# A minibinder against a Panacea domain-containing protein from Lacticaseibacillus

Target sequence: MDVMKIANWFRVRNYSDMQVDESIDELTQLKLMKLLYFSQGVFLAAYHKRLFDDPILAWNYGPVVKQVHDKYVGKRGIVNDNVPITNADLSDYENINSDEEASAVLEAVDRAYGSMSSSDLVNITHSQTPWKTTPQSGEISTDKIEKYFKDHVVTYG

Starting binder sequence: LKEIEEAFAGISALPDERIVRFLHGGDLATIRVRRIDRRGRTSFDITVKHRGRVLFLHVEDNDRLRRKLPRMARRIVRFLNQ

In silico complex, binder last:
């Protein structure tokens, strides 16, 4: 599916969380990149297919999806008055929630990683073999991602 | 507001959705609460529309729900009064 719609799912959830919980920080571009990477990895491990078709690149601060980076270049926070939640964003969120497989993975990723700092997520992805074994700026292979998430992240318990 | 209380009344027992329509400041306001059941978990999507504007809130049906309901109510009041 379109990776921008998945990005909007996380943005809408963060928007809602901030409305009712003062301790929730605004989602950053950096954190979004990690959540997208984890979403792809969990989806590959669970369903043996890609959630989105964009390549994931091994950049200095961890995995990156270039289309999403380019959308938010120059912006650290991505859920604010300068990058508002629109009706189209709400529609993307609702449409994804009608997809049982995708919504289950995004919920799980949000629950597992959504409260972690960007710094913690960068450190986590730096320690994992998909990023570590991919040349700087290279594409992290789908096979490496799937194998890692099957072996270390998605379990029956 | 009485309408917000109505929208949230017995929310954990809501079978599908609830729509509360009322006038606020002379304009139609709508509060929609929609139950979502996914893989043994329940959550609610709340959409508030007033004067062409939309507020969206998502909440899990878990042990924090009762604490979050008053916060959501206050946020809805702020939205309607903008």
């Amino acid at each position: 599916m379109d990776v921008m719609k998945i990005a909007n799912w996380f943005r809408v959830r963060n928007y809602s969380d901030m409305q009712v919980d003062e301790s929730i920080d605004e989602l950053t571009q950096l954190k979004l990149m990690k959540l997208l990477y984890f979403s792809q990895g969990v989806f590959l491990a669970a369903y043996h297919k890609r959630l989105f078709d964009d390549p994931i690149l091994a950049w200095n601060y961890g995995p990156v999806v270039k289309q999403v980076h380019d959308k938010y270049v120059g912006k650290r926070g991505i859920v604010n008055d300068n990058v508002p939640i629109t009706n189209a964003d709400l529609s993307d969120y609702e449409n994804i929630n009608s997809d049982e497989e995708a919504s289950a993975v995004l919920e799980a990723v949000d629950r597992a990683y959504g409260s972690m700092s960007s710094s913690d997520l960068v450190n986590i992805t730096h320690s994992q073999t998909p990023w570590k074994t991919t040349p700087q700026s290279g594409e992290i292979s789908t096979d490496k991602i799937e194998k890692y998430f099957k072996d270390h992240v998605v379990t029956y318990g | 507001l009485k309408e917000i209380e109505e929208a949230f009344a017995g929310i954990s027992a809501l079978p599908d959705e609830r729509i509360v329509r009322f006038l606020h400041g002379g304009d139609l306001a709508t509060i929609r609460v929609r139950r979502i059941d996914r893989r043994g978990r329940t959550s609610f999507d709340i959409t508030v529309k007033h004067r062409g504007r939309v507020l969206f809130l998502h909440v899990e049906d878990n042990d924090r729900l009762r604490r979050k309901l008053p916060r959501m109510a206050r946020r809805i009041v702020r939205f309607l009064n903008q």

All structures and binding effects described here are model predictions, and experiments might show something different.

## Strand 4 and the contacts around it

The binder variant p.Arg39Asn + p.Leu57Ile improved predicted binding and became the baseline. In a loop, Arg39 had hydrogen-bonded to target Tyr47 and rested against target Ala104; the shorter, neutral asparagine kept only the latter contact. On strand 4, the change to isoleucine moved the packing from target Gln19 to Val20, plausibly a better partner for a nonpolar side chain.

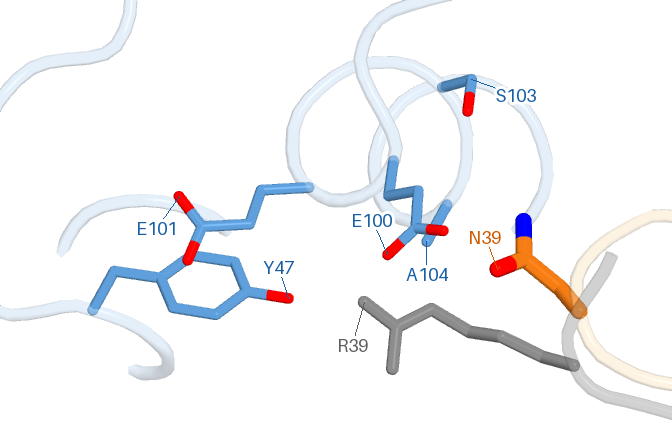
The p.Arg39Asn site near target Tyr47 and Ala104, with the old side chain in gray, the new one in orange and target residues in blue. Dashes in these pictures mark polar contacts in a single prediction; a bond that most other predictions lack is treated as absent in the text.

With p.Arg38Lys + p.Phe56Pro + p.Arg71Tyr, predicted affinity fell sharply, and the baseline was kept. No reliable pose emerged. Arg38 on strand 2 had hydrogen-bonded to the backbone of target Asn97, and Arg71 on helix 2 had paired with target Glu22. Phe56 on strand 4 had lain against target Val12, Ser16, Leu90 and Tyr93. Proline lacks both an aromatic ring and a backbone NH, so it may have compromised the packing and the strand together.

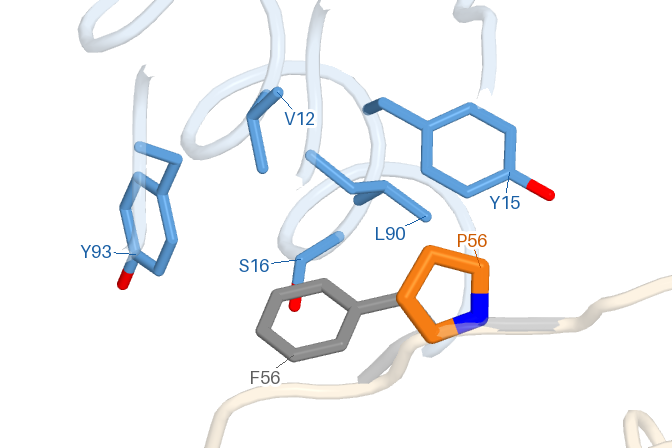
The p.Phe56Pro site, with the variant laid onto the earlier pose, near target Val12, Ser16, Leu90 and Tyr93.

Predicted binding was essentially unchanged by p.Asn39Val + p.Arg71Val + p.Arg75Lys, which was not adopted. Val39 lost touch with target Ala104. On helix 2, Val71 still met target Val20 but could not pair with Glu22, while Lys75 lay against target Gln19 without arginine's hydrogen bond. These polar contacts therefore seemed dispensable.

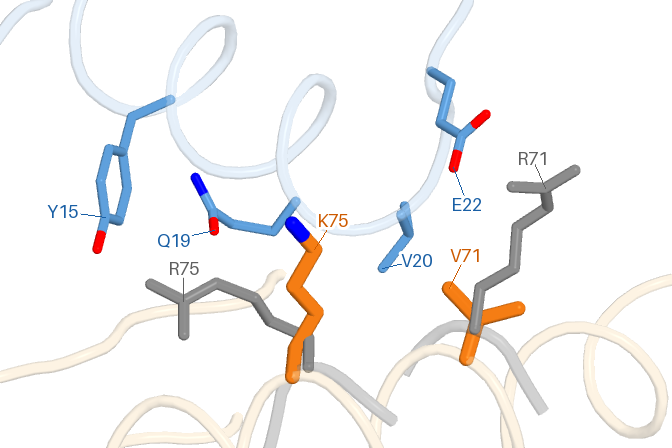
The p.Arg71Val and p.Arg75Lys sites near target Gln19, Val20 and Glu22.

The variant p.Asp45Glu + p.Phe56Tyr + p.Ile57Val brought a large predicted loss and was discarded. Its placement was uncertain. Asp45 on strand 3 had only grazed target Tyr93. Tyrosine may have forced a hydroxyl into the largely nonpolar site of Phe56, and valine offered less bulk than Ile57 for covering target Val20.

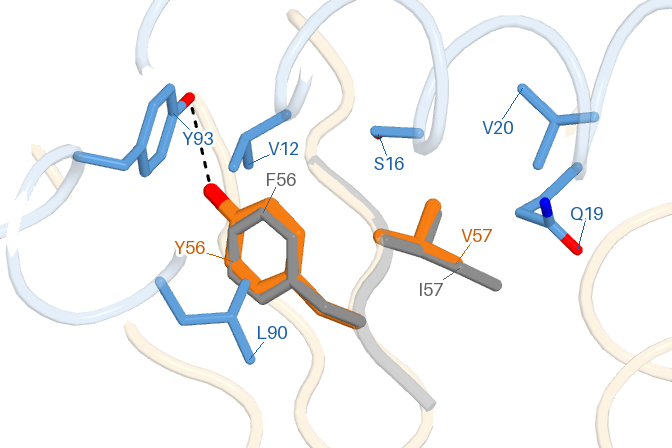
The p.Phe56Tyr and p.Ile57Val sites near target Val12, Val20, Leu90 and Tyr93.

For p.Asn39Glu + p.Arg75Lys, the predicted effect was negative, and the baseline stood. The model could not place this variant with confidence. Since Lys75 had been tolerated earlier, suspicion fell on Glu39, which would bring a negative charge to target Ala104, near the acidic Glu100 and Glu107.

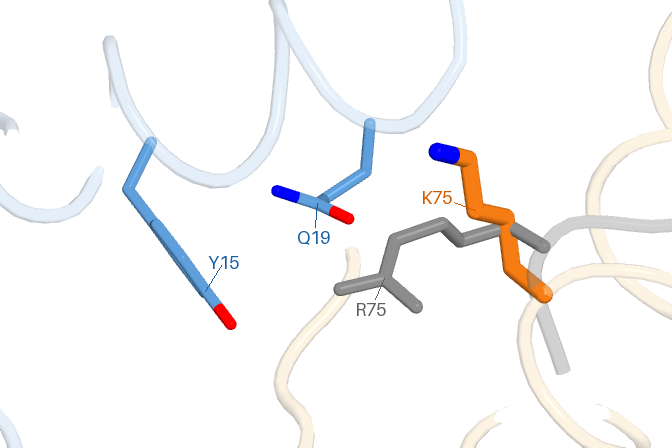
The p.Arg75Lys site near target Tyr15 and Gln19.

The variant p.Arg38Gln + p.Phe56Leu was a poorer predicted binder and was set aside. It too lacked a dependable pose. Glutamine removed the charge and some of the reach of the side chain bonded to target Asn97. Leucine, although hydrophobic, may not have spanned target Val12, Leu90 and Tyr93 as the flat ring had.

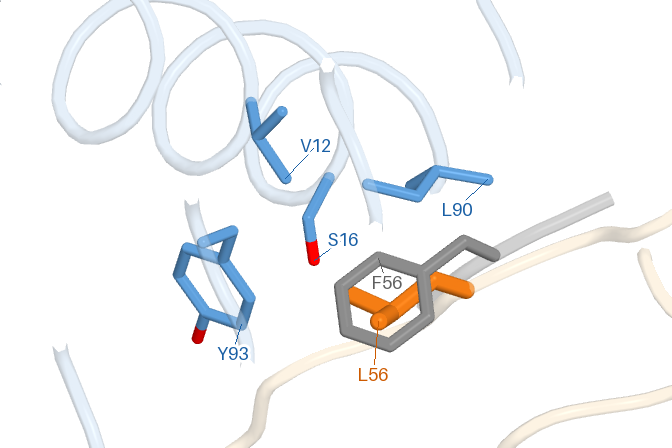
The p.Phe56Leu site near target Val12, Ser16, Leu90 and Tyr93.

## Helix 2 and the arginines at positions 38 and 41

Predicted affinity rose with p.Ile19Thr + p.Met72Ala, which became the baseline. Position 19, on strand 1, made no lasting target contact. On helix 2, Met72 had packed against target Val20, which alanine only brushed. However, binder Lys68 now reached Val20, and Arg71 hydrogen-bonded to its backbone. The smaller side chain may have let the helix settle differently.

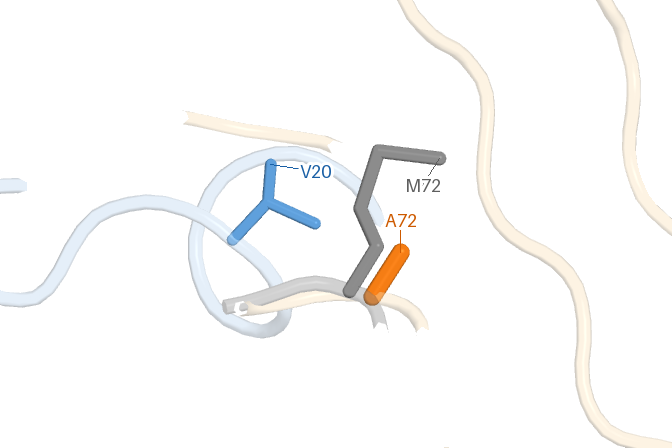
The p.Met72Ala site beside target Val20.

The variant p.Arg38Gly + p.Val54Tyr reduced predicted binding and was not kept. In this baseline, Arg38 had bonded to the backbone of target Asn97, lain against Ser103 and formed a salt bridge with Glu107. Glycine gave up all of these. On strand 4, Val54 had skimmed target Asn87 and Leu90; tyrosine packed against Asn87, evidently without compensating.

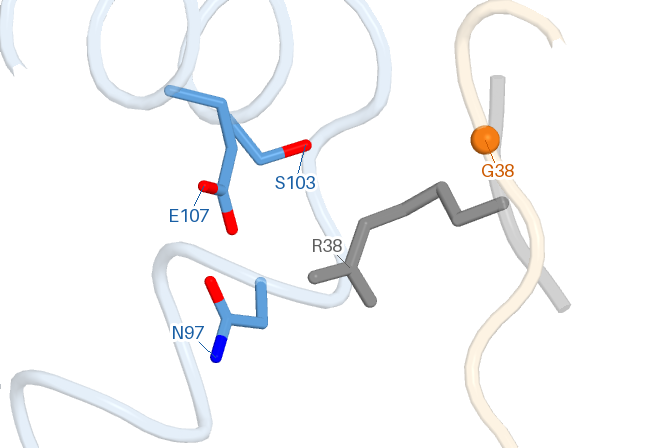
The p.Arg38Gly site near target Asn97, Ser103 and Glu107.

A predicted loss followed p.Arg38Lys + p.Asn39Glu + p.Arg41Lys, leaving the baseline in place. Lys38 hydrogen-bonded to target Asn97 and Ser103 but lacked the bridge to Glu107, and Glu39 sat against target Ala104 in acidic surroundings. On strand 3, Lys41 lost arginine's packing against target Arg111 while remaining close to that like charge. Any of these could have contributed.

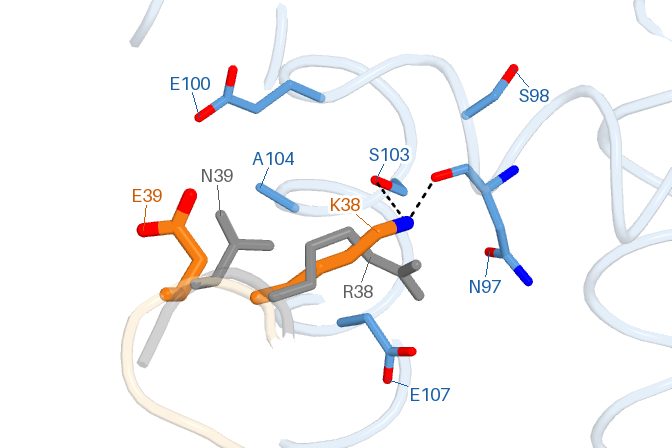
The p.Arg38Lys and p.Asn39Glu sites near target Asn97, Ser103, Ala104 and Glu107.

The predicted effect of p.Asp45His + p.Lys68Arg was negative, so neither mutation was retained. His45 made only glancing contact with target Tyr93 and Asn97. Arg68 kept lysine's packing on target Val20 and added a salt bridge with Asp21, but binder Ile57 lost contact with target Gln19. The new ion pair may have come at the expense of the fit along strand 4.

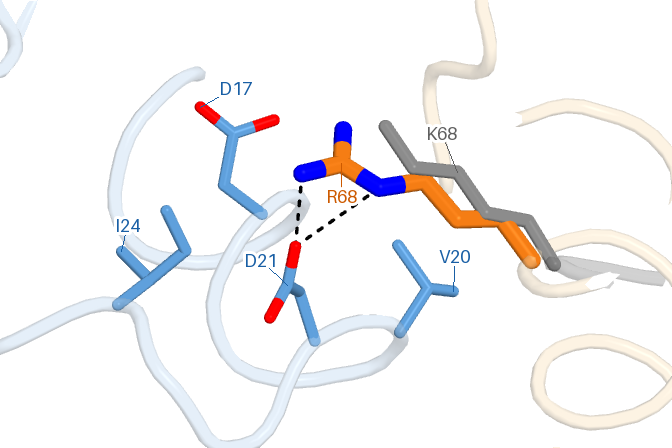
The p.Lys68Arg site near target Val20 and Asp21.

The variant p.Arg38Glu + p.Phe56Leu + p.Arg75Lys was a much poorer predicted binder and was dropped. No trustworthy pose was obtained. Besides removing the Phe56 ring and shortening the side chain bonded to target Gln19, it reversed the charge facing target Glu107, probably turning attraction into repulsion.

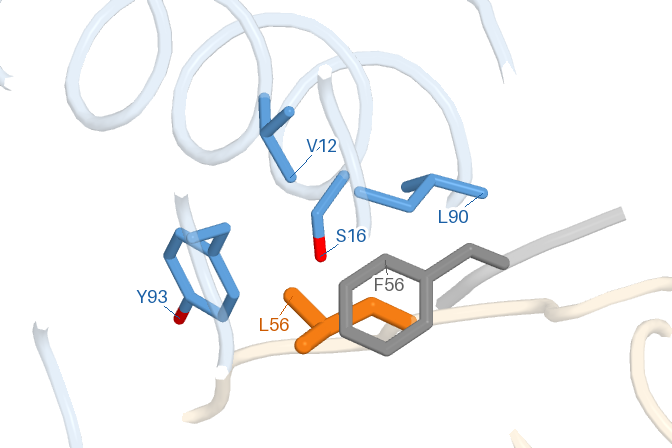
The p.Phe56Leu site facing target Val12, Ser16, Leu90 and Tyr93.

Predicted affinity fell with p.Arg41Trp + p.Val59Ser, and the baseline was unchanged. Trp41 removed a like-charge pairing with target Arg111 but hardly reached that residue. Binder Glu60 gained a salt bridge to Arg111, and Leu55 met target Gln19, so the contacts did not readily explain the result. Position 59 had no persistent target contact, but serine suits a strand less well than valine and may have weakened strand 4.

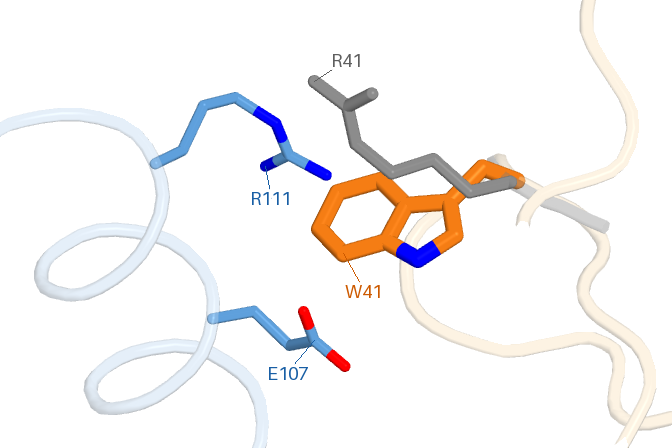
The p.Arg41Trp site near target Glu107 and Arg111.

## The rim of the interface

The variant p.Ser12Gln + p.Asp16Ser + p.Arg67Asp gave a predicted gain and was carried forward. Neither the loop positions 12 and 16 nor position 67 on helix 2 held a target contact, before or after. Elsewhere, binder Arg64 gained a salt bridge with target Asp21, and Arg71 lost its hydrogen bond to target Val20. Any benefit was presumably indirect.

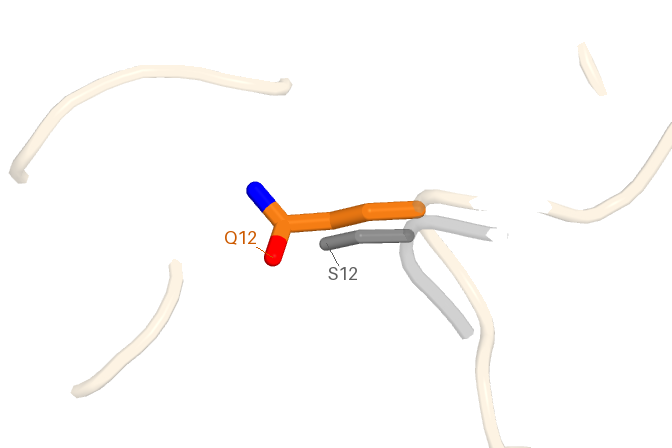
The p.Ser12Gln site, with no target residue near enough to be drawn.

With p.Asp45Gln + p.Lys68Tyr, predicted binding was reduced, and the baseline was kept. Gln45 remained marginal to the interface, while Tyr68 stayed on target Val20 and added a hydrogen bond to Asp21. Binder Leu55 and Arg71 also gained contacts. However, binder His58 lost its hydrogen bonds to target Arg13 and Tyr93, and Arg32 its salt bridge with target Glu94. As with Arg68, reaching Asp21 coincided with losses on strand 4.

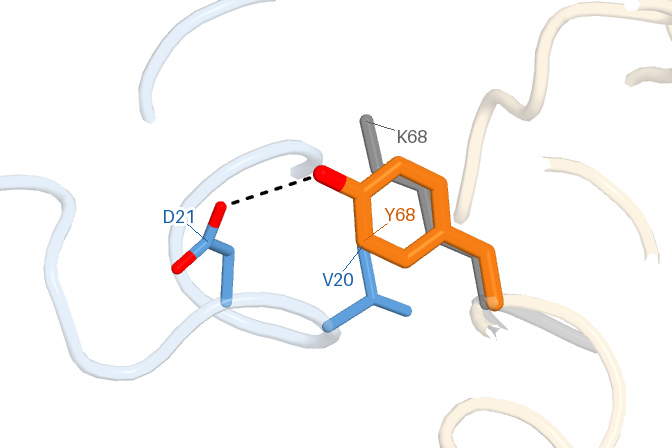
The p.Lys68Tyr site near target Val20 and Asp21.

The variant p.Leu28Pro + p.Ile36Val + p.Lys49Arg was a better predicted binder and became the baseline. Positions 28 and 36 on strand 2 stayed clear of the target. On strand 3, Lys49 had lacked a steady partner, whereas arginine, with its longer reach, hydrogen-bonded to target Asn87. Binder Arg38 also recovered its contacts with target Ser103 and Glu107. Either change in contacts could have helped.

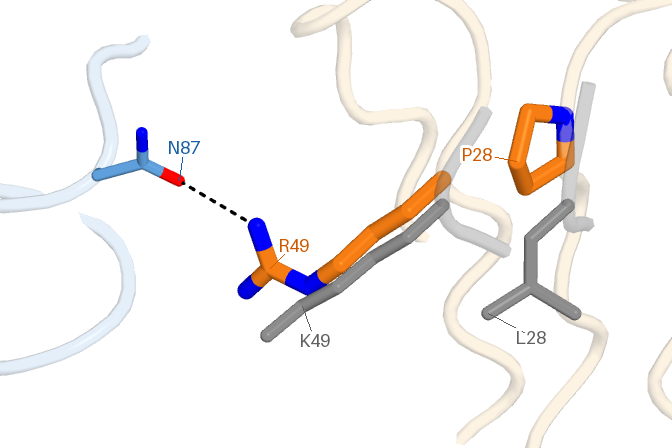
The p.Lys49Arg and p.Leu28Pro sites, with target Asn87.

## The strand 4 face and adjoining positions

Predicted affinity dropped steeply with p.Phe56Ile + p.His58Ala + p.Arg71Glu, which was rejected. The pose was unreliable. His58 on strand 4 had packed against target Arg13 and hydrogen-bonded to Tyr93, with its backbone bonded to Ser16. Alanine could keep at most the backbone bond. Ile56 removed the neighbouring aromatic ring, and Glu71 would have put an acid near target Asp21 and Glu22.

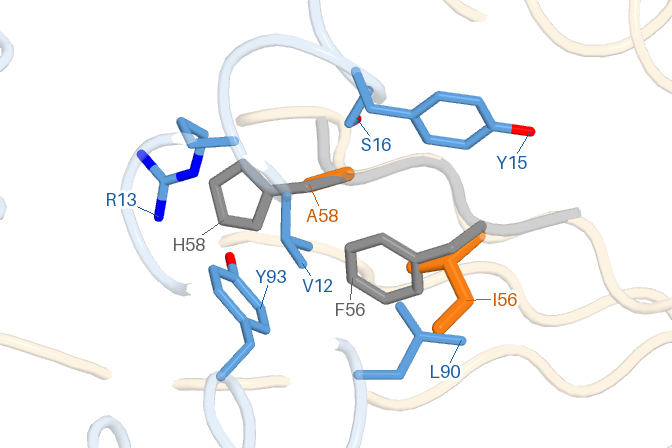
The p.Phe56Ile and p.His58Ala sites, with the variant laid onto the earlier pose, near target Arg13, Ser16, Leu90 and Tyr93.

The predicted effect of p.Val54Trp + p.Ile57Ser + p.Glu60Trp was strongly negative, and the baseline stood. All lay on strand 4, and the variant had no well-defined pose. Tryptophan may have been too bulky where Val54 met target Leu90, and serine too small and polar to replace Ile57 against target Gln19 and Val20. Removing Glu60 from beside the like-charged target Glu107 did not rescue the combination.

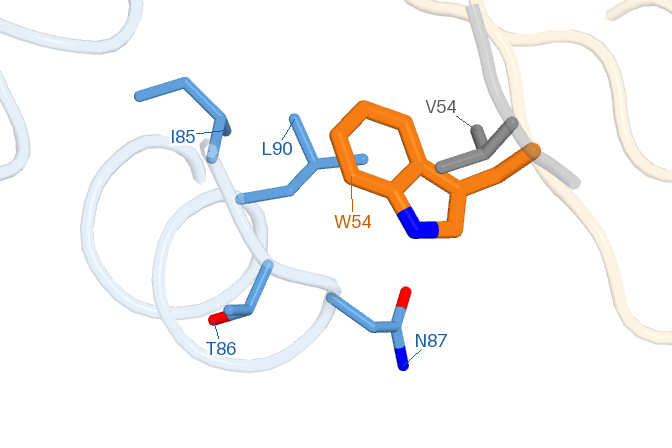
The p.Val54Trp site near target Asn87 and Leu90.

Predicted binding was improved by p.Ile4Val + p.Asp27Glu + p.Arg64Glu, and these mutations were adopted. They lay in helix 1, strand 2 and a loop, respectively. None of the positions contacted the target steadily, the earlier Arg64 salt bridge having already lapsed, so the contacts offered no explanation.

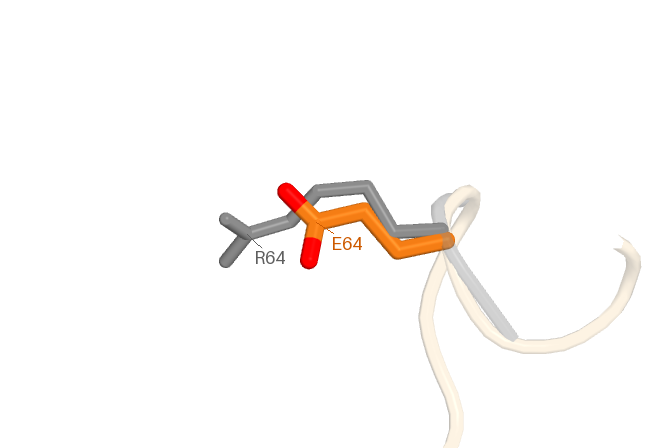
The p.Arg64Glu site, with no target residue within drawing range.

The variant p.Asp45Tyr + p.Leu55Met + p.Phe56Met produced a large predicted loss and was not retained. Tyr45 now packed against target Tyr93, but Met56 kept only Tyr93, losing Val12, Ser16 and Leu90. Its strand neighbour Met55 kept target Gln19 and lost Tyr15. Although binder Val59 reached target Val20, Ile57 left it, and the hydrogen bonds from binder Arg49 and His58 to target Asn87 and Tyr93 disappeared. Flexible methionines seemed to hold strand 4 in place less well.

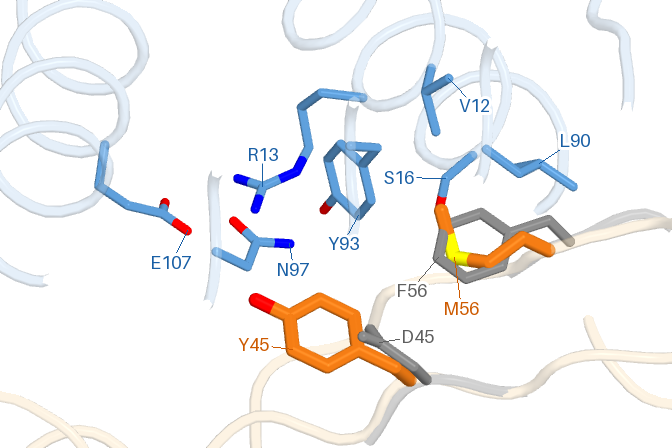
The p.Phe56Met and p.Asp45Tyr sites near target Val12, Ser16, Leu90 and Tyr93.

## The resulting interface

The best design was the baseline established by p.Ile4Val + p.Asp27Glu + p.Arg64Glu, which also carried every mutation adopted earlier. It was a far better predicted binder than the starting design, with a confidently modelled interface.

Final binder sequence: LKEVEEAFAGIQALPSERTVRFLHGGEPATIRVRRVDRNGRTSFDITVRHRGRVLFIHVEDNDELRDKLPRAARRIVRFLNQ

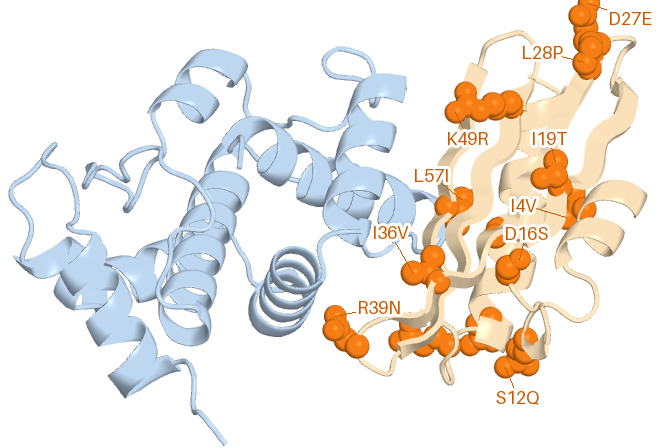
The whole final complex, with the target in pale blue, the binder in pale orange and side chains that differ from the start as orange spheres.

The predictions favored an interface centred on binder strand 4, although no mutation was tested alone and individual roles remain inferences. Phenylalanine at position 56 covered target Val12, Ser16, Leu90 and Tyr93, and every variant replacing it lost predicted affinity. Around it, the favored residues were compact Val54 against target Leu90, aliphatic Leu55 and Ile57 along target Tyr15, Gln19 and Val20, and His58, which packed against target Arg13 and hydrogen-bonded to Tyr93.

At the edges, the predictions favored long, basic side chains on the binder: Arg38 toward target Asn97 and Glu107, Arg49 toward target Asn87, and Arg32 toward target Glu94. Binder position 39 suited a small neutral residue. On helix 2, Lys68 and a small Ala72 were favored near target Val20, while positions 71 and 75 tolerated some change.

The predictions argued against acids at binder positions 38 and 39, bulky aromatics at 54, and replacing Asp45 or Arg41 in the combinations tried. Above all, they disfavored gaining peripheral contacts at the cost of the packing and hydrogen bonds along strand 4.